Interviewer: What chemical problem does this site pose?

Designer: On this bacterial Metanogen output domain-containing protein, a patch of helix and loop mixes positive, negative and greasy side chains. A binder must cover the greasy ones without burying a charge unpartnered.

Interviewer: The target sequence is: MIKLPPDIEIPDRPLDARYKGVLRGLLTRIKGLYDAIYKRYGDDGLDLIREVSSSYGRDIARRVRGDGDPLPIKDVGLYLVKVFNNMRSEGEVTEFTDKRVAIKVPLCPYPFDKVEICQAHTSMERALVQGLNPDLDYEIELSVPAGDPFCLHVLKKRM

The starting nanobody is: EVQLVESGGGLVQAGGSLRLFCAASGFDFDLYYMAWLRQAPGKRREWVAYIDPGGSTNYADSVRDRFTISRDNAKNTVSLQMNSLKPEDTAIYFCAAADDVLETESGVLFAYDHWGQGTQVTVSS

Predicted complex (target, then binder):
């Protein structure tokens, strides 16, 4: 905490309101940066976003799985739900089987309004899912930036 | 520099007790889940106990009711009290810090950031 002079205080917000405010501010700046990168560099800019996002997802998967056996699809799905909850995503799990997990998100916390940027950014989730189990694939089958009423995140077996 | 340093290992007869300690430095200790894991000869490393930042504990079935994990956020230490020790408890015991833990149907998933070097516990017949 920054120390203030004596007899001076700044009113503080409840912790949950501060968390949401800080998160929104950071995501707004990330959107601005992504938009500028895409505008200036086009597809090369999207590739950079994918590279950084994928590297982060693989790093999480390495810390969680290490050299262990691939995780069952339901466990991978629960871990992804935990990641979404940290971002204060609102939604529900609509399918939860040994073959398929689907997560419906009507209100995405990310303010992205371009499909290409959203897809590049979610390379993190794809890399995380595949790092936890190489036999799985991750797809966004519906997305709000594409004009759908909600985002639908899907885990399923590859091939 | 991040460090986790275990101590308190040694040789003990079956039925005896030991207390392990883990001293932490170089990171925000009170924000982390702290865990004890063990690796017996020829076996994979397995978690035995963990404690969340708020002090809630969880134990593997093989040690439940015999082991107690605790933390002291003022001293940045974690301890493991091991009672009613069995020869099967013989292992190298590791302290670890994770920034995330998720309980699932197939077990507990940890996102480990930091590891200690381990301390040997040997339980003789």

How do they meet?

Designer: Every structure and outcome here is computed, not measured. Numbering is sequential along each chain, not an antibody scheme. The binder uses its CDR3 loop. Asp99 and Asp113 form salt bridges with target Arg63, while Asp100 pairs with target Lys82 and hydrogen-bonds to target Tyr79. Thr104 and Ser106 hydrogen-bond to target Asp75, and binder Leu102 and Leu109 supply hydrophobic contact.

Interviewer: What is the expected affinity change for A111P/Y112I?

Designer: A predicted decrease. Binder Ala111 and Tyr112 only graze target Arg63, yet the variant has no reliable placement. Proline may distort the loop, though either change could be responsible.

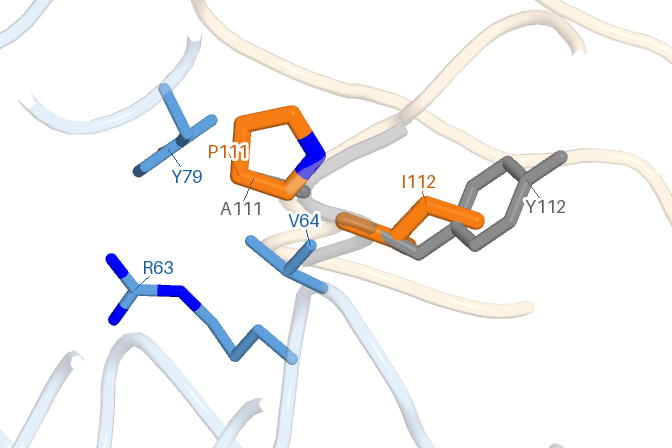
A111P/Y112I near target Arg63, Val64 and Tyr79, with old side chains gray, new ones orange and target residues blue. Dashes in these pictures mark polar contacts in a single prediction; the text follows the consensus of the predictions, so the two can differ.

Interviewer: L102S/S106G: keep or toss?

Designer: Toss; predicted binding worsens sharply. Binder Leu102 rests against target Leu78, Tyr79 and Lys82. Serine probably cannot fill that space, and glycine removes the hydroxyl available to target Asp75.

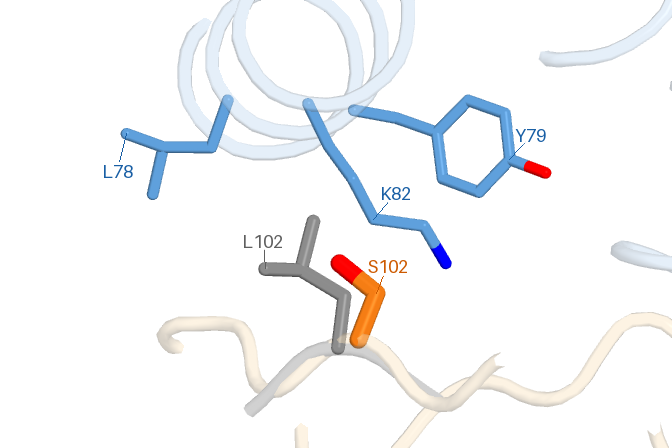
L102S beside target Leu78, Tyr79 and Lys82.

Interviewer: Is binding impaired by D100E/V101L?

Designer: Yes, severely, in the prediction. Binder Asp100 engages target Tyr79 and Lys82, while binder Val101 is peripheral. Glutamate keeps the charge, but its extra length may misplace it.

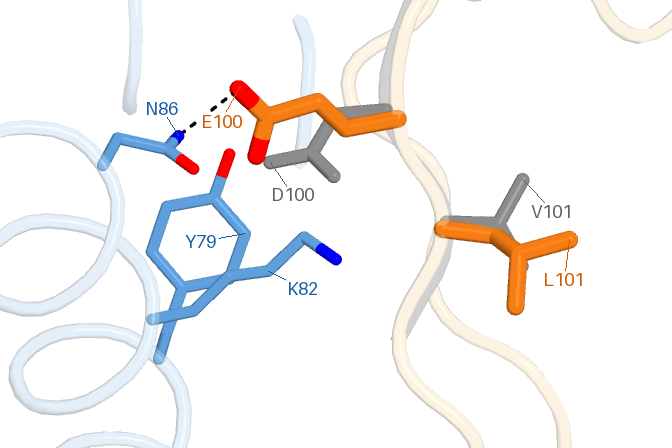
D100E/V101L beside target Tyr79, Lys82 and Asn86.

Interviewer: Is T104N/S106Y an improvement over the running best?

Designer: No, a large predicted step backward. Both original side chains offer small hydroxyls near target Asp75. An amide and a bulky phenol can donate hydrogen bonds too, but probably not with the same geometry.

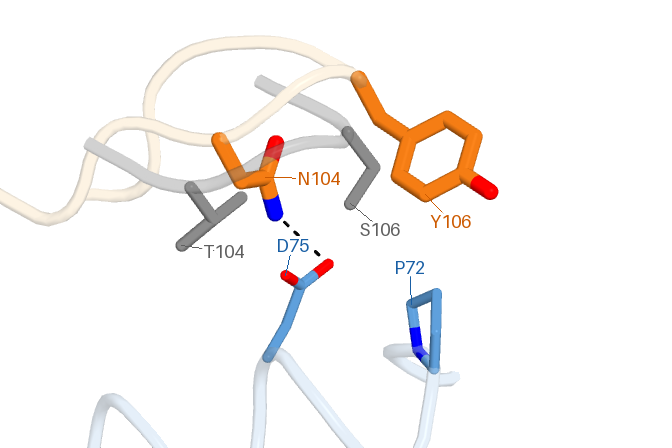
T104N/S106Y beside target Pro72 and Asp75.

Interviewer: Were the binder to carry D100V/L102Y, how would it fare?

Designer: Likely far worse than the running best. Valine cannot keep the salt bridge to target Lys82, and tyrosine may crowd the surface that leucine fits.

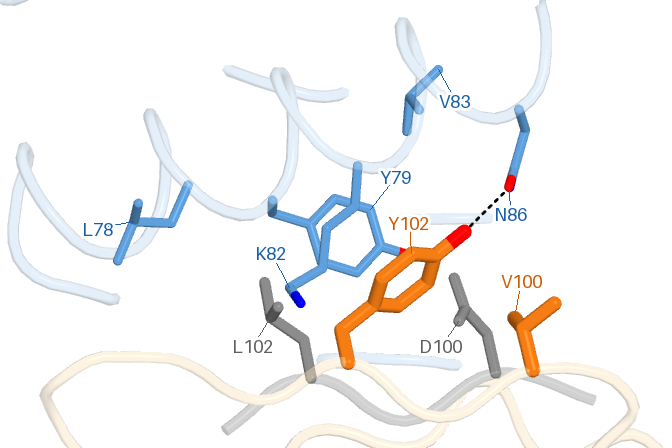
D100V/L102Y among target Leu78, Tyr79 and Lys82.

Interviewer: What should T104W/D113W do to affinity?

Designer: A large decrease is predicted. Bulky rings replace the binder's polar partners for target Asp75 and Arg63. No dependable complex emerges, so crowding is only a guess.

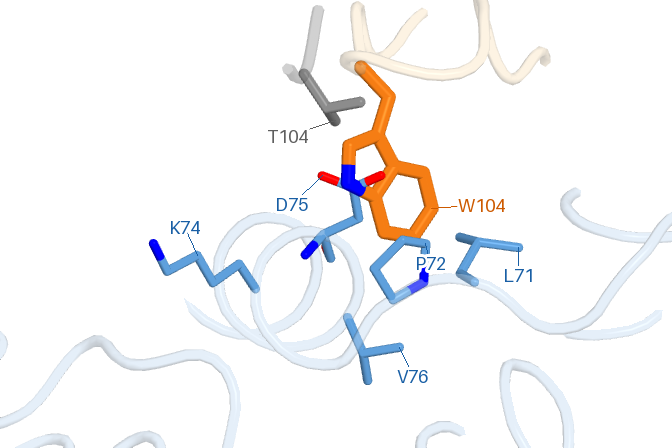
T104W laid onto the earlier design's pose, near target Leu71, Lys74 and Asp75.

Interviewer: Keep or toss L109K/F110Y?

Designer: Toss; modelled binding is much weaker. Binder Leu109 lies against target Leu71, a greasy neighbor that probably suits lysine poorly. Binder Phe110 only brushes the target, but its change may also matter.

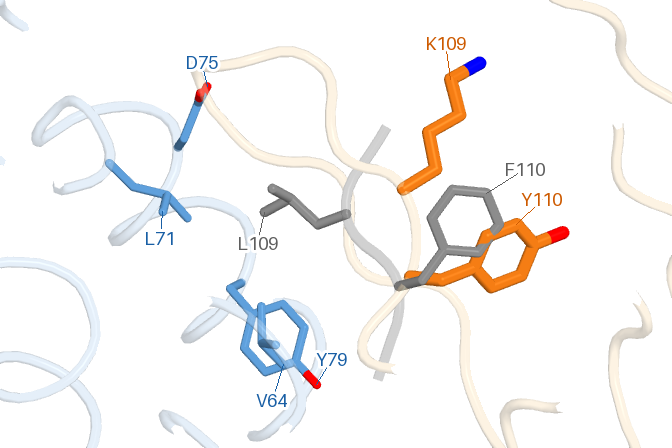
L109K/F110Y laid onto the earlier design's pose, near target Val64, Leu71, Asp75 and Tyr79.

Interviewer: Does L102D/A111W impair binding?

Designer: Yes, a heavy loss is predicted. Aspartate puts a charge where leucine covers target Leu78 and Tyr79, and shedding its water is costly. Tryptophan may also overfill alanine's space.

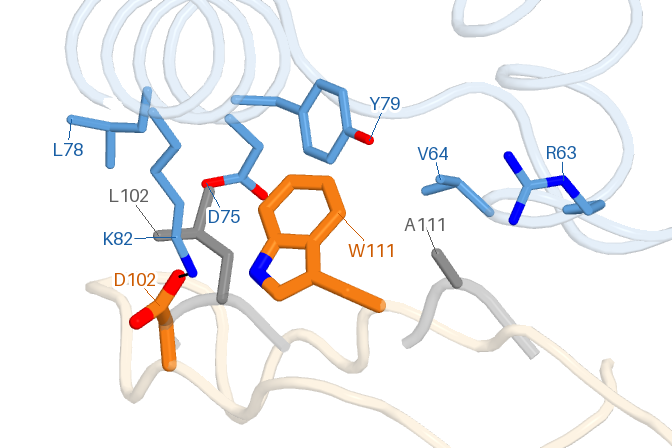
L102D/A111W near target Arg63, Val64, Leu78, Tyr79 and Lys82.

Interviewer: Does D99Q/Y112W improve on the running best?

Designer: No, it's predicted to be on par. Binder Gln99 trades the salt bridge with target Arg63 for a hydrogen bond. Binder Trp112 bonds to that arginine backbone to backbone, where tyrosine hardly reaches it. The charge at 99 may be dispensable, or the changes may offset each other. Neither is carried forward.

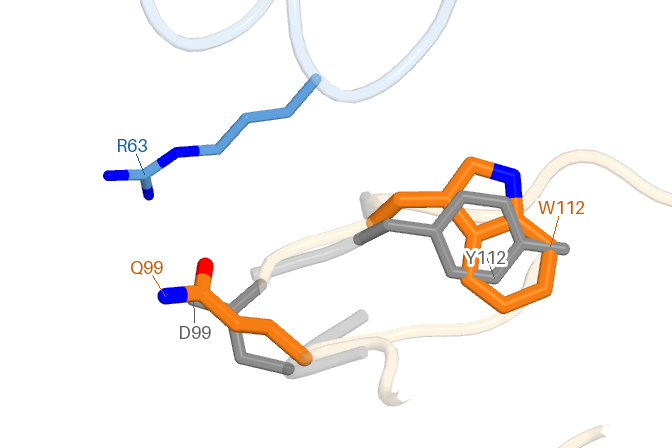
D99Q/Y112W beside target Arg63.

Interviewer: How would a binder with Y112D/D113Q fare?

Designer: Likely much worse. Binder position 113 loses the charge that pairs with target Arg63, and an acid in place of the neighboring aromatic ring apparently cannot compensate.

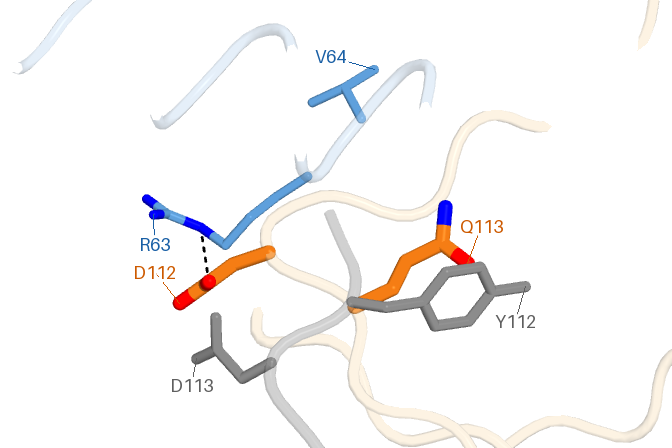
Y112D/D113Q beside target Arg63 and Val64.

Interviewer: What affinity change is expected from D99E/Y112Q?

Designer: A steep predicted drop. The acid facing target Arg63 grows longer, and binder position 112 loses its ring. That ring makes little target contact, so it might instead support the loop's shape.

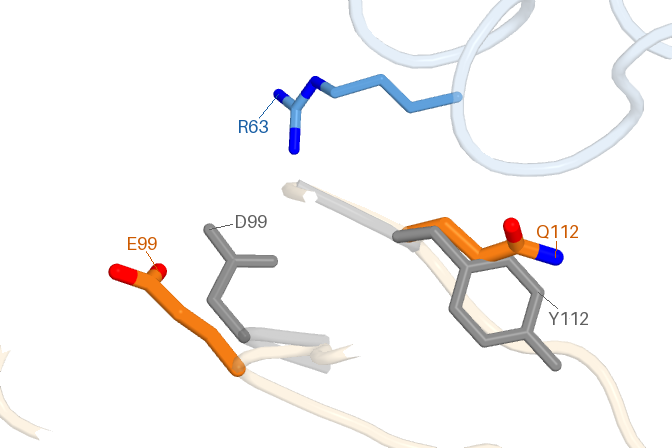
D99E/Y112Q beside target Arg63.

Interviewer: D100E/V101E: keep or toss?

Designer: Toss; computed binding falls greatly. Both rounds containing D100E fare badly, suggesting that aspartate's reach suits target Lys82, although binder Val101 changes each time too.

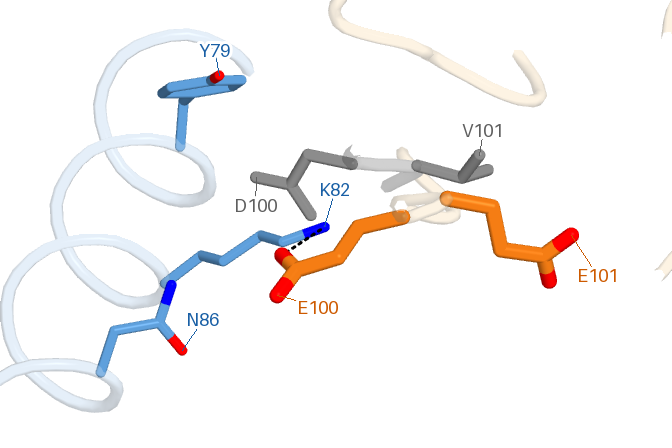
D100E/V101E beside target Tyr79, Lys82 and Asn86.

Interviewer: Is binding impaired by T104S/E105G?

Designer: Yes, greatly, by prediction. Serine keeps a hydroxyl but lacks threonine's methyl, which may help it sit against target Asp75. Binder Glu105 only skims the target, but glycine could loosen the loop.

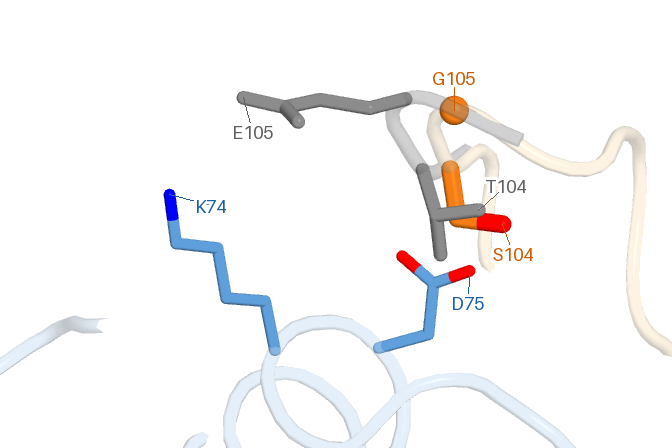
T104S/E105G beside target Lys74 and Asp75.

Interviewer: Is A111D/Y112Q an improvement?

Designer: No, a predicted step backward. An acid near target Arg63 looks plausible, but the variant finds no convincing fit, and the faint original contacts don't explain why.

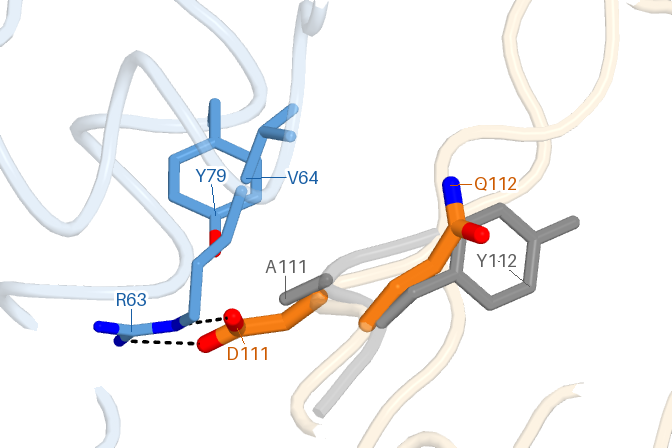
A111D/Y112Q near target Arg63, Val64 and Tyr79.

Interviewer: With L102I/F110L, how would the binder compare?

Designer: Likely worse than the running best. Both positions stay hydrophobic, so shape may matter. Isoleucine branches closer to the backbone and could fit target Leu78 and Tyr79 less snugly, or the loop could miss the ring of binder Phe110.

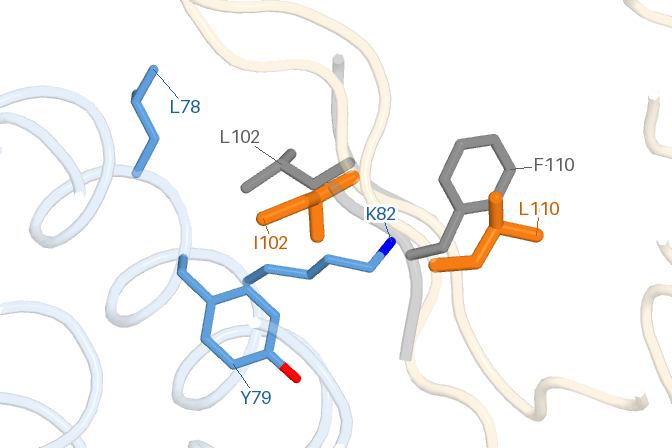
L102I/F110L with target Leu78, Tyr79 and Lys82.

Interviewer: What is the expected effect of A111P/Y112A on affinity?

Designer: A large predicted decrease, despite only glancing original contacts around target Arg63. The loss exceeds that with A111P/Y112I, suggesting that bulk at binder position 112 helps, at least beside proline.

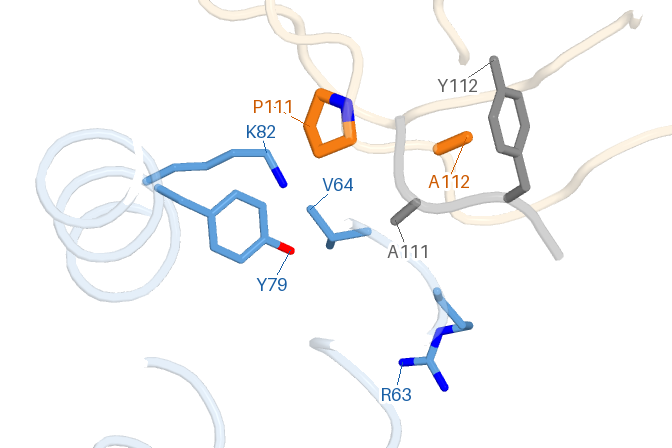
A111P/Y112A near target Arg63, Val64, Tyr79 and Lys82.

Interviewer: L109F/A111N: keep or toss?

Designer: Keep; predicted binding improves. Binder Phe109 retains leucine's contact with target Leu71 and extends to target Asp75. Where alanine scarcely reaches, binder Asn111 hydrogen-bonds to target Arg63 and rests on target Val64. Elsewhere, binder framework Arg44 meets target Gly68, while binder Asp99 loses its salt bridge. A broader ring and a compact amide plausibly fill the site better, though their contributions cannot be separated. This becomes the running best.

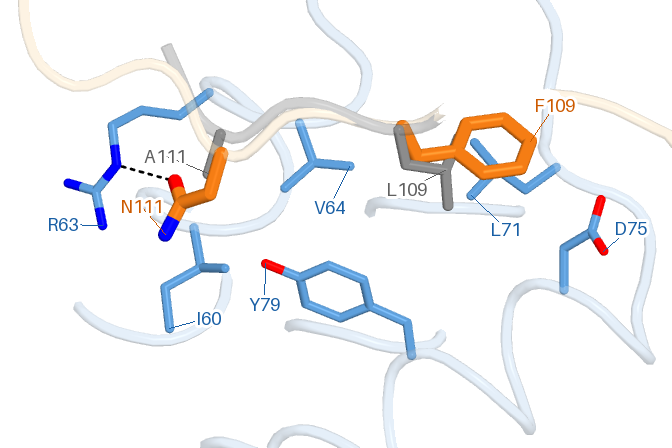
L109F/A111N among target Arg63, Val64, Leu71 and Asp75.

Interviewer: Is binding impaired by adding L31D/D113Y?

Designer: Not at all; it's predicted to be enhanced. Binder Tyr113 replaces the salt bridge to target Arg63 with a hydrogen bond and close packing, as aromatic rings often do against arginine's flat end. Binder position 31, in CDR1, has no lasting target contact before or after, but an indirect contribution remains possible. Both changes are kept.

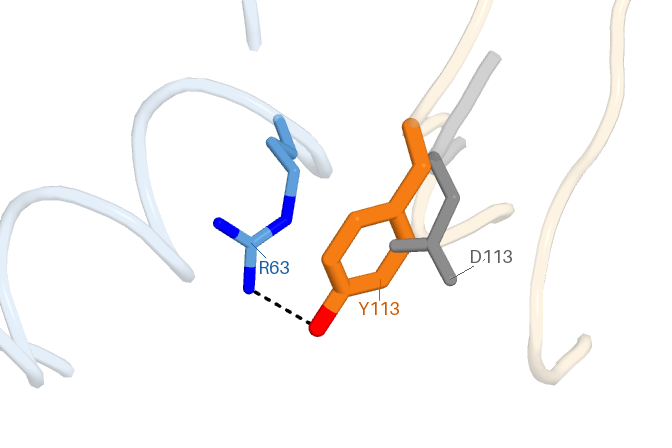
D113Y beside target Arg63.

Interviewer: Which design comes out best overall?

Designer: The one carrying L31D/L109F/A111N/D113Y: EVQLVESGGGLVQAGGSLRLFCAASGFDFDDYYMAWLRQAPGKRREWVAYIDPGGSTNYADSVRDRFTISRDNAKNTVSLQMNSLKPEDTAIYFCAAADDVLETESGVFFNYYHWGQGTQVTVSS

Its predicted binding is far better than the starting design's, with moderate confidence in the modelled interface.

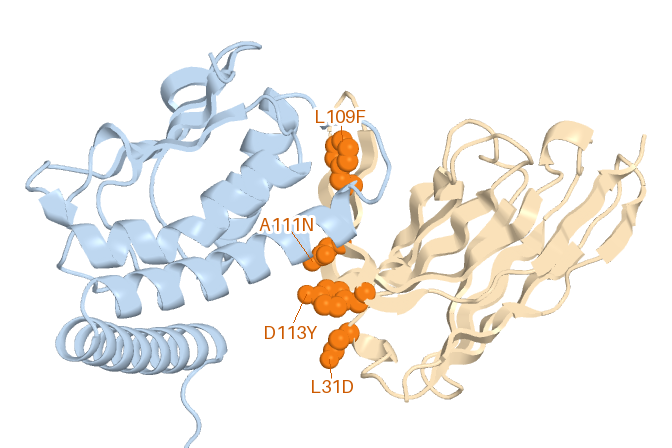
The whole final complex, with the target pale blue, the binder pale orange and the L31D/L109F/A111N/D113Y side chains as orange spheres.

Interviewer: So what does this target want from a binder?

Designer: The predictions favor a short acid at binder position 100 for target Lys82, leucine at 102 against target Leu78, Tyr79 and Lys82, and threonine at 104 and serine at 106 for target Asp75. They favor binder Phe109 over target Leu71, with binder Asn111 and Tyr113 offering target Arg63 both hydrogen bonds and packing. Binder Arg44 adds a salt bridge to target Asp69.

Because changes come in pairs, the cautions are tentative. The predictions disfavor binders that put charge at 102 or 109, resize the side chains at 100, 104 or 106, lose the aromatic ring at 112, or bring proline or glycine into this stretch of CDR3.